The target is prefoldin subunit 5 from Oomycota.

Target sequence: MSTPPKEVNLVDLSLEQLSSLKTQLEKELQQLTVSFRGLREAQSRFSESKAALQSMAAVDLNKDVLVPLTASLFIPGKIASKDDVLVDVGTGYFVEQSISKAEQFMDRKVEFLQSNTEQLKTVVDGKRNTLEAVLMIMQQKVQEAQPTRPGN

Starting minibinder: SREEELEEMMEKLQELFEEFKSSGGSEGDAEEFLSLFKEVTEMAEEEDDEEVLLLLSVQKVLFQDLQNQ

In silico complex, binder last:
């Protein structure tokens, strides 16, 4: 059962309907948390790549750099060109691009990911608020349905 | 390339989402969004583009949330 626009009164739902809605909202929030993590991780990777591209302007082509063969083993090498880089375009396929075009690509990706993350946060906050309201109304309905005993 | 085509389609998909949002949820704008969404999803699955598939799942959530408002 999908949540209708703001005009649905949660108090009119049965305890069974509220329980179903609670479960649905909890599942959706769990999935959205995974999506948040994915978006932030991707954004971090593109931001780091942009920072690396910006540092390329200071690279001296005659100076040796250490090329990793493994996490613990490096060899000296030289950068053959600092005008072009290979960019992973999202499928493990690399395309040669100028530094300027690669930087623009990284900027577009970061901006796009950030926009989606901000919009997603709004949805998450709304669903969290609805879940809190559902839980409160469920507690109220359970109290109304039980014979009351002194002590609580 | 297929990757550049996919990026352009994702940008168009976002434009259609904004048109759907600004129209207050018209059925015509919703149909345009969903038609392109299906096409982009099929292409992203063929390319096994995990980043695009993640973005599509988020766009679907955003679209469904707006429909429920």
């Amino acid at each position: 059962m999908s949540t209708p626009p703001k005009e649905v009164n949660l108090v009119d739902l049965s305890l069974e309907q509220l329980s179903s809605l609670k479960t649905q909202l909890e599942k959706e929030l769990q999935q959205l948390t995974v999506s948040f993590r994915g978006l932030r991780e991707a954004q971090s990777r593109f931001s780091e790549s942009k920072a690396a591209l910006q540092s390329m302007a200071a690279v001296d082509l005659n100076k040796d750099v250490l090329v990793p063969l493994t996490a613990s083993l490096f060899i000296p090498g030289k950068i053959a060109s600092k005008d072009d880089v290979l960019v992973d375009v999202g499928t493990g396929y690399f395309v040669e691009q100028s530094i300027s075009k690669a930087e623009q690509f990284m900027d577009r990706k970061v901006e796009f990911l950030q926009s989606n993350t901000e919009q997603l946060k709004t949805v998450v906050d709304g669903k969290r608020n609805t879940l809190e309201a559902v839980l409160m109304i469920m507690q109220q309905k359970v109290q109304e349905a039980q014979p009351t005993r002194p002590g609580n | 390339s297929r990757e550049e085509e996919l990026e352009e389609m994702m940008e168009k998909l976002q434009e259609l989402f904004e048109e759907f949002k600004s129209s207050g949820g018209s059925e015509g704008d919703a149909e345009e969004f969903l038609s392109l969404f299906k096409e982009v999803t099929e292409m992203a699955e063929e390319e096994d583009d995990e980043e695009v598939l993640l973005l599509l799942s988020v766009q679907k959530v955003l679209f469904q949330d707006l429909q429920n408002q």

All the structures and binding effects here come from computation rather than measurement.

Round 1 puts L55I and N68V into the binder. L55, on helix 3, rests against the target's F112, L113 and N116, while N68, near the end of that helix, has no regular partner. Predicted affinity is essentially unchanged, so the starting design remains the current lead. I55 keeps F112 and L113 but loses N116, and V68 stays clear of the target. This greasy patch seems to accept either aliphatic shape.

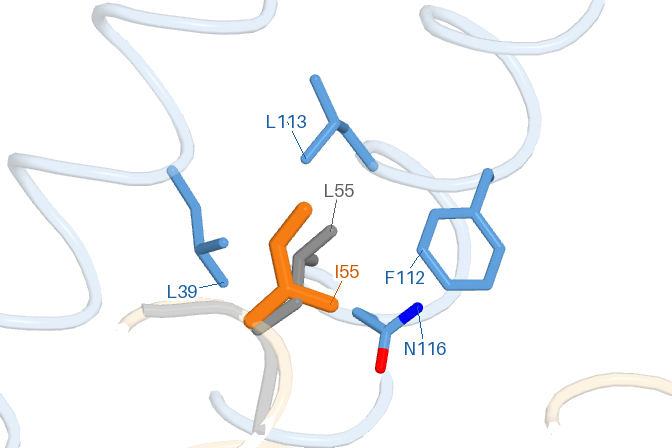
L55I beside target L39, F112, L113 and N116, with the old side chain in gray, the new one in orange and target residues in blue. Each close-up shows one of several predicted models, with close polar atoms joined by dashes; some don't hold up in repeat predictions, and the text doesn't count them.

Round 2 tries F17H and L55Y. F17, on helix 1, only grazes the target's Q119, and L55 lies against target F112, L113 and N116. The result is a large predicted loss. The binder can no longer be placed reliably, so there are no new contacts to read. Tyrosine may be too bulky for the leucine's space, or histidine may weaken the binder's own packing, and this pair cannot separate the two.

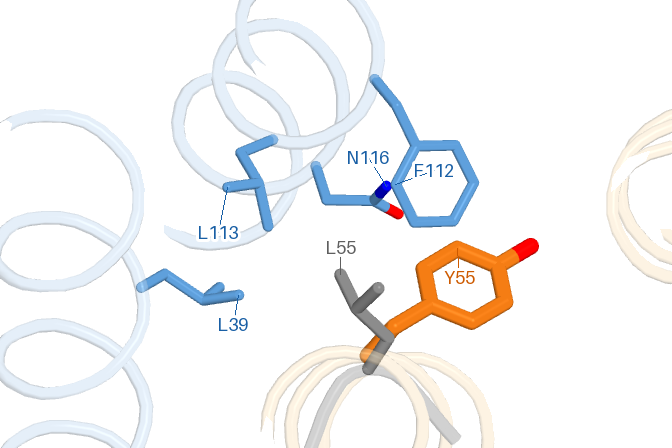
L55Y with target L39, F112, L113 and N116.

Round 3 combines L55N with V58T. V58 sits one helical turn beyond L55 and touches the target's L39 and L120, extending the nonpolar contact that L55 makes with target F112 and L113. This design is predicted to bind far worse, and its position on the target is uncertain. Both replacements roughly preserve size while adding polarity. Burying an amide or hydroxyl without a hydrogen-bond partner is costly, which is a likely explanation, though either mutation could dominate.

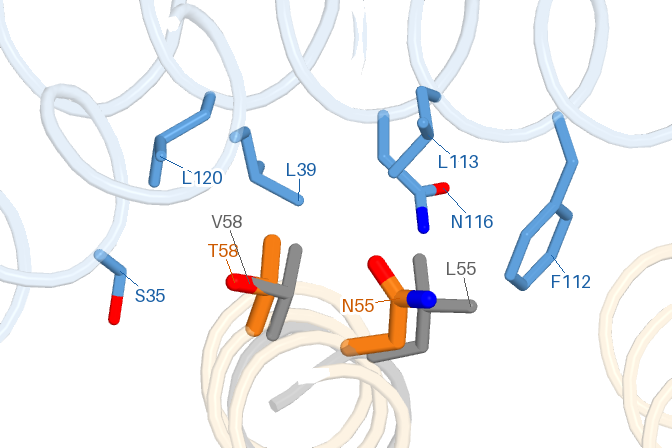
L55N and V58T among target S35, L39, F112, L113, N116 and L120.

In round 4 the mutations are D49T and V58Q. D49, in the loop before helix 3, brushes the target's G90, and V58 meets target L39 and L120. The pair comes out far behind in the prediction, with no dependable model of the complex. I suspect the glutamine, since it brings a longer, polar side chain up against leucines, but the loop change may contribute too.

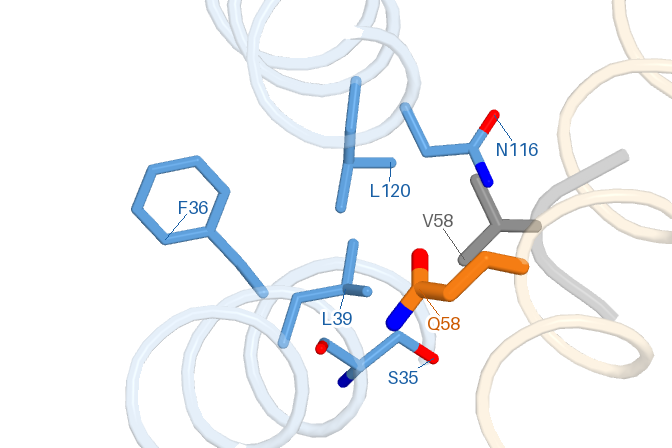
V58Q with target S35, F36, L39, N116 and L120.

Round 5 makes the single mutation E7D on helix 1, where the glutamate forms a salt bridge with the target's R108. This is a better predicted binder and becomes the current lead. D7 keeps R108 and also pairs with target K109. The charge is the same, so the gain probably comes from geometry: a side chain shorter by one methylene appears to hold its carboxylate within reach of both basic residues.

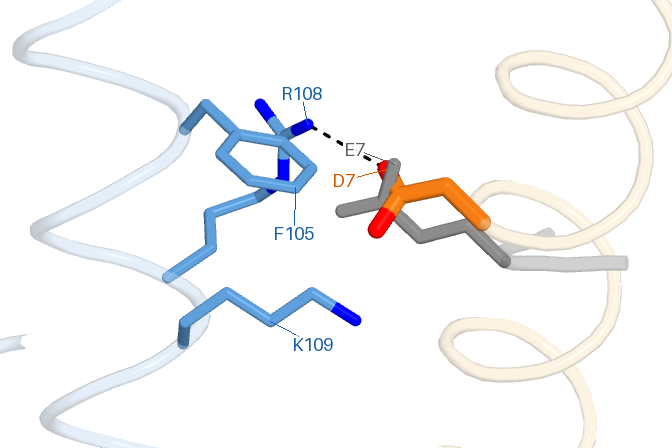
E7D near target F105, R108 and K109.

Round 6 adds M10A and E27K to that design. M10, on helix 1, leans on the ring of the target's F112, while E27, on helix 2, is off the interface. Predicted affinity decreases, and the mutations are dropped. A10 hardly reaches F112, and K27 finds no partner. The binder's Q14 and E18 gain hydrogen bonds to target N116 and Q119, respectively, but these apparently cannot make up for the lost nonpolar cover over the ring.

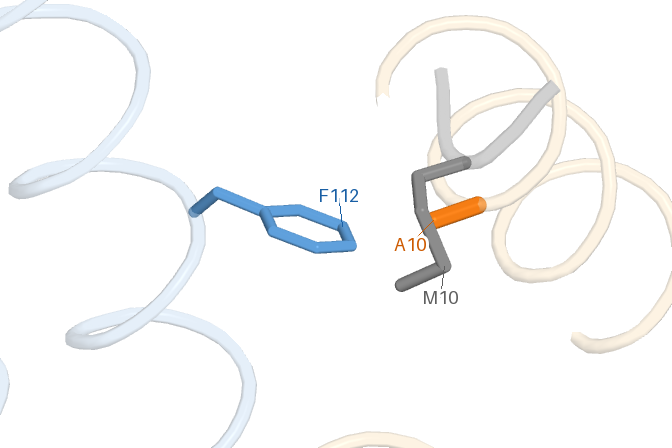
M10A next to target F112.

Round 7 pairs M10S with E51W. M10 covers the target's F112, and E51, at the start of helix 3, lies against target F46. The design is a poorer predicted binder than the current lead. S10 loses hold of the target altogether. W51 keeps F46 and reaches target L113, while the binder's L55 loses that same leucine. The tryptophan may just be displacing a neighbor, though its effect cannot be untangled from the missing methionine.

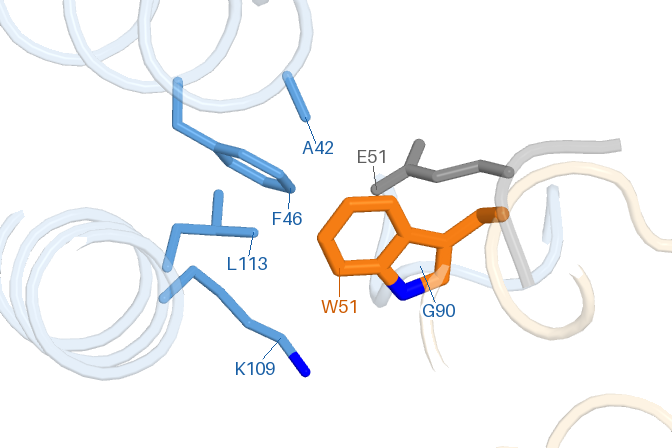
E51W with target A42, F46, G90, K109 and L113.

Round 8 tests M10A alone, trimming the side chain that rests on the target's F112. It comes out behind in the prediction. Alanine again makes only glancing contact with the ring, and with no second mutation involved, the loss belongs to position 10. Methionine's long, flexible side chain presumably shields an aromatic surface that a methyl group leaves exposed.

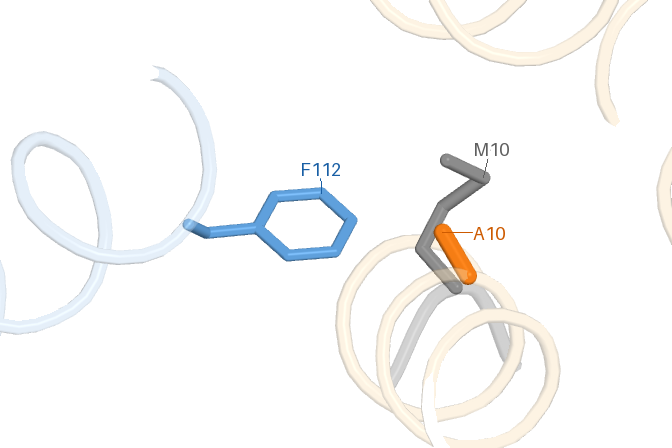
M10A and target F112.

Round 9 is Q14H, one turn along helix 1 from M10, where the glutamine also touches the target's F112. The prediction is about level, and the current lead stays. H14 sits against F112 much as glutamine does. Both have a flat, polar group that can lie along an aromatic ring, which may make them interchangeable here.

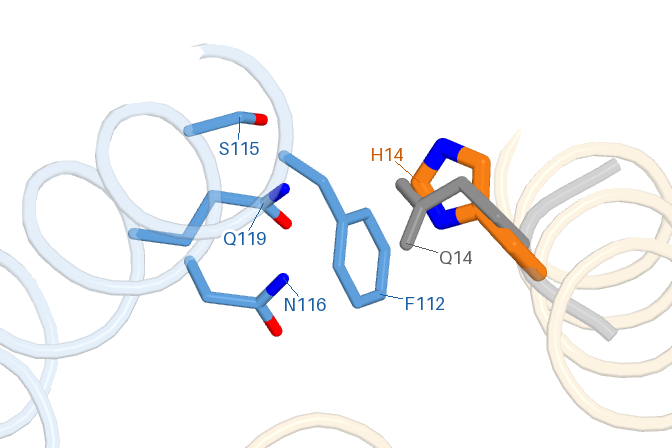
Q14H with target F112, S115, N116 and Q119.

Round 10 changes charges with Q14E and D65K. Q14 contacts the target's F112, and D65, late in helix 3, contacts target V123. The outcome is a predicted loss. Both new side chains keep those partners, and the binder's E11 and E51 even pick up target R108 and A42, respectively. The contacts therefore do not explain the drop. A charge beside F112 or the reversal at position 65 could be responsible.

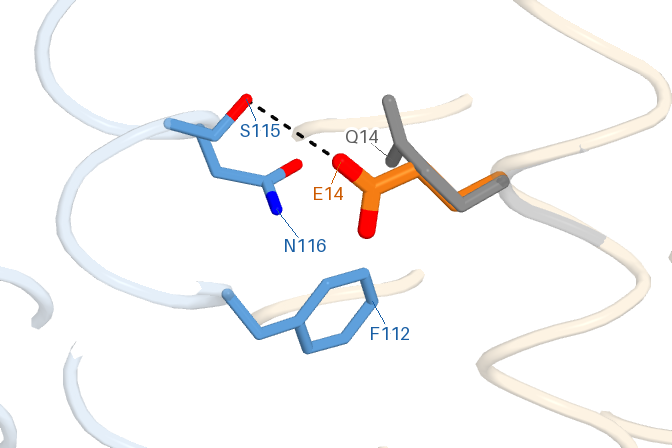
Q14E near target F112, S115 and N116, with the old binder laid onto the new pose.

Round 11 brings E3A and G28E. In the starting design, E3 on helix 1 touches the target's V89 and hydrogen-bonds to target T91, but in the current lead it has no consistent contact. Neither does G28 on helix 2. The pair gives a large predicted gain and joins D7 in the new current lead.

A3 tucks against target V89 and G90, while E28 stays off the interface. The binder's S1 now meets target Y93, its E11 meets R108 and its D49 meets T91. Swapping an idle charged side chain for a small nonpolar one may let helix 1 settle against the target's strands. Replacing a glycine may also stabilize helix 2, so neither mutation can take sole credit.

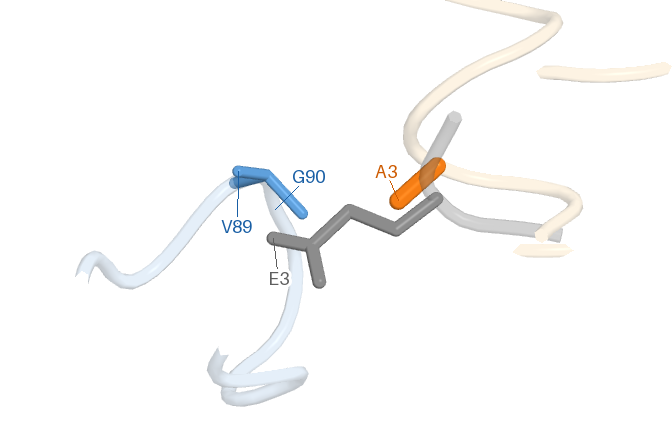
E3A with target V89 and G90.

Round 12 tries Q14F and Q59N on this background. Q14 lies against the target's F112, and Q59, on helix 3, hydrogen-bonds to target N116. Predicted affinity decreases sharply. F14 still touches F112 and N59 still bonds to N116, but the binder's L55 loses target L113. Perhaps the shorter amide keeps its bond only by shifting helix 3, although the phenylalanine could also be involved.

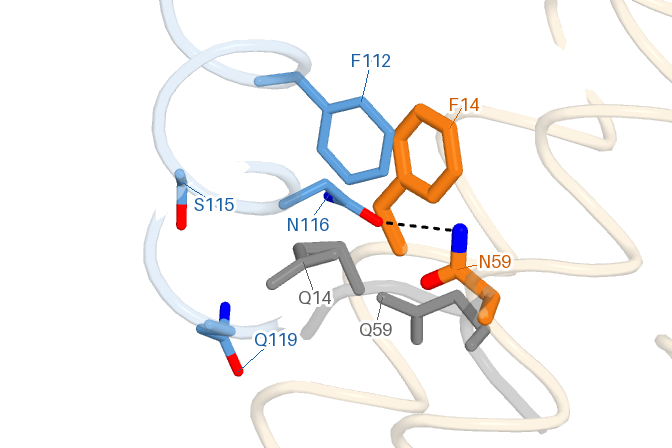
Q14F and Q59N with target F112, S115, N116 and Q119.

Round 13 combines M10A and Q14F, changing two helix 1 residues that rest on the target's F112. The design is predicted to bind about as well as the current lead, which is kept. A10 only skims F112, but F14 spreads across target F112, S115 and N116, and the binder's E18 gains a hydrogen bond to target Q119. Since M10A alone is a predicted loss on the earlier background, the larger ring plausibly restores the missing cover. This also shifts suspicion for round 12 toward Q59N.

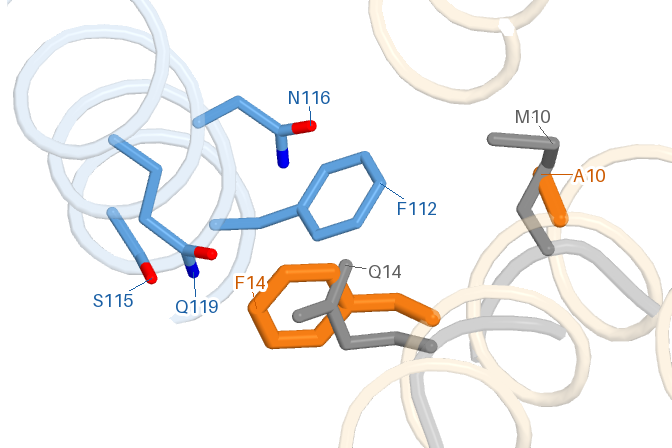
Q14F and M10A with target F112, S115, N116 and Q119.

Round 14 makes A3I and Q59N. A3 nestles against the target's V89 and G90, and Q59 bonds to target N116. This is a much poorer predicted binder. I3 touches V89 and target Y93 but gives up G90, and the binder's S1 and E11 lose their packing against target Y93 and R108. N59 keeps its hydrogen bond. Isoleucine may prop helix 1 away from the surface, but Q59N is now common to two large predicted losses, so the blame remains open.

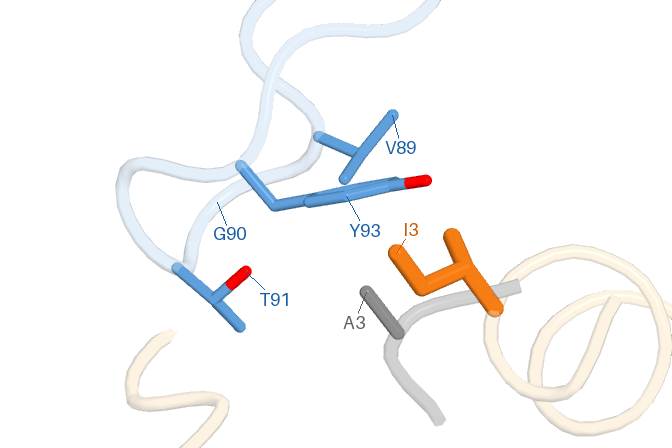
A3I with target V89, G90, T91 and Y93.

Round 15 is F17L, at a helix 1 position that only brushes the target's Q119. Predicted affinity barely moves, so the mutation is not adopted. L17 has no lasting target contact, and the binder's E11 stops packing against target R108. The aromatic ring seems to add little at the interface, and leucine probably serves well enough within the binder.

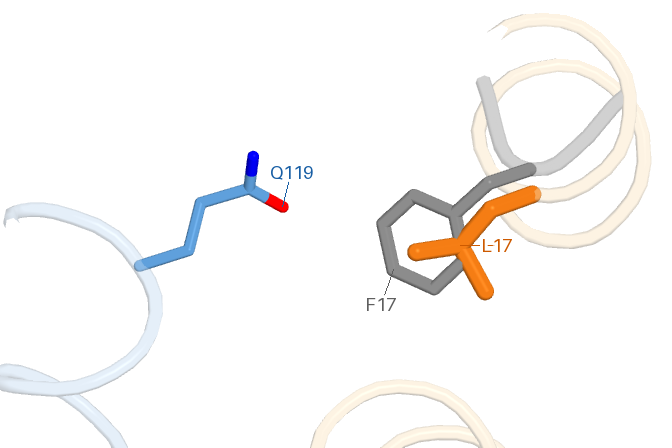
F17L and target Q119.

Round 16 tests L62I on helix 3, where the leucine lies along the target's Q119. It is roughly a tie in the prediction, and the current lead holds. I62 keeps Q119 and adds target L120, while the binder's Q59 loses its hydrogen bond to target N116. The changes may offset each other, or that bond may simply be worth little.

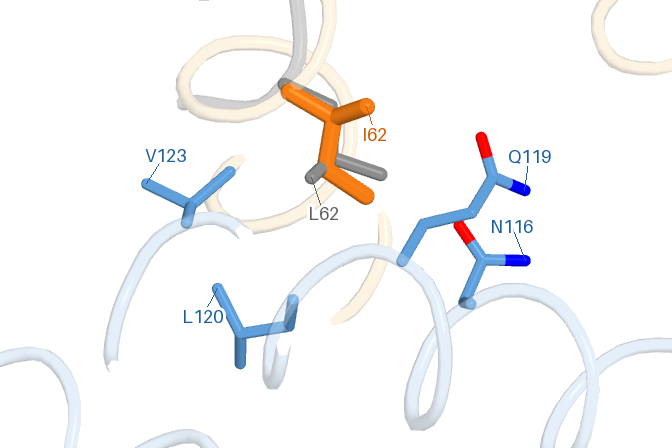
L62I with target N116, Q119, L120 and V123.

Round 17 pairs A3Y with L54P. A3 fits against the target's V89 and G90, and L54, on helix 3, lies across target S35, G38 and L39. The design comes out far behind in the prediction. Y3 reaches target V89, Y93 and V95 but loses G90, and P54 makes no stable contact. The binder's S1 loses Y93, and its E51 trades target F46 for G90. Proline removes the leucine's packing and lacks the backbone NH that a helix uses, making it the likelier cause, though the bulky tyrosine may add to the damage.

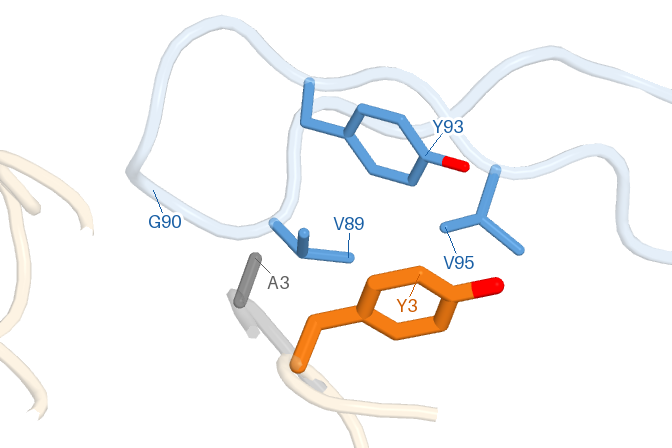
A3Y with target V89, G90, Y93 and V95.

The best design overall is the one from round 11, carrying E3A, E7D and G28E. It is predicted to bind far better than the starting design, with a confidently modelled interface.

Final sequence: SRAEELDEMMEKLQELFEEFKSSGGSEEDAEEFLSLFKEVTEMAEEEDDEEVLLLLSVQKVLFQDLQNQ

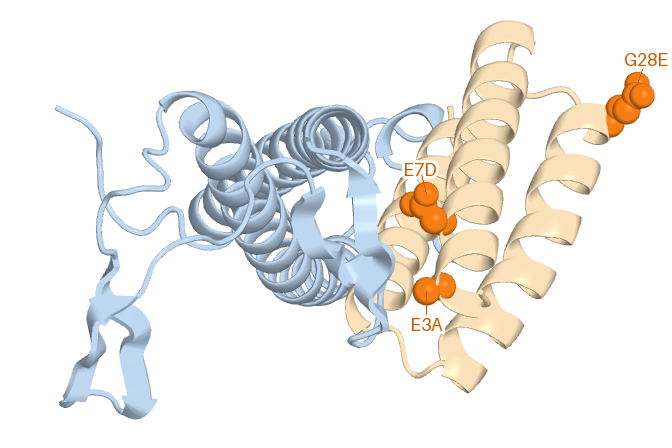
The whole final complex, with the target in pale blue, the binder in pale orange and the side chains that differ from the start as orange spheres.

For this target, the predictions favor an aliphatic stripe on the binder's helix 3: L54 over target S35, G38 and L39, L55 against target L113, and V58 against target L39 and L120. The binder's V61, L62 and D65 continue the interface onto target L32, Q119 and V123, and its E51 lies against target F46 while forming a salt bridge with R45. Isoleucine is tolerated at 55 and 62. Designs with polar residues at 55 or 58, tyrosine at 55 or proline at 54 all show large predicted losses, though each carries two mutations. Glutamine is the safer choice at 59, even if its hydrogen bond does not explain why.

On helix 1, the predictions favor acidic residues facing target R108 and K109, with aspartate ahead of glutamate at 7 and E11 also pairing with R108. They favor keeping target F112 covered, either by M10 with glutamine or histidine at 14, or apparently by phenylalanine at 14 when 10 is alanine. Avoid shrinking position 10 without that compensation. Against target V89 and G90, a small alanine at 3 looks best, although its predicted gain is shared with G28E and the larger side chains are only tested alongside other suspect mutations.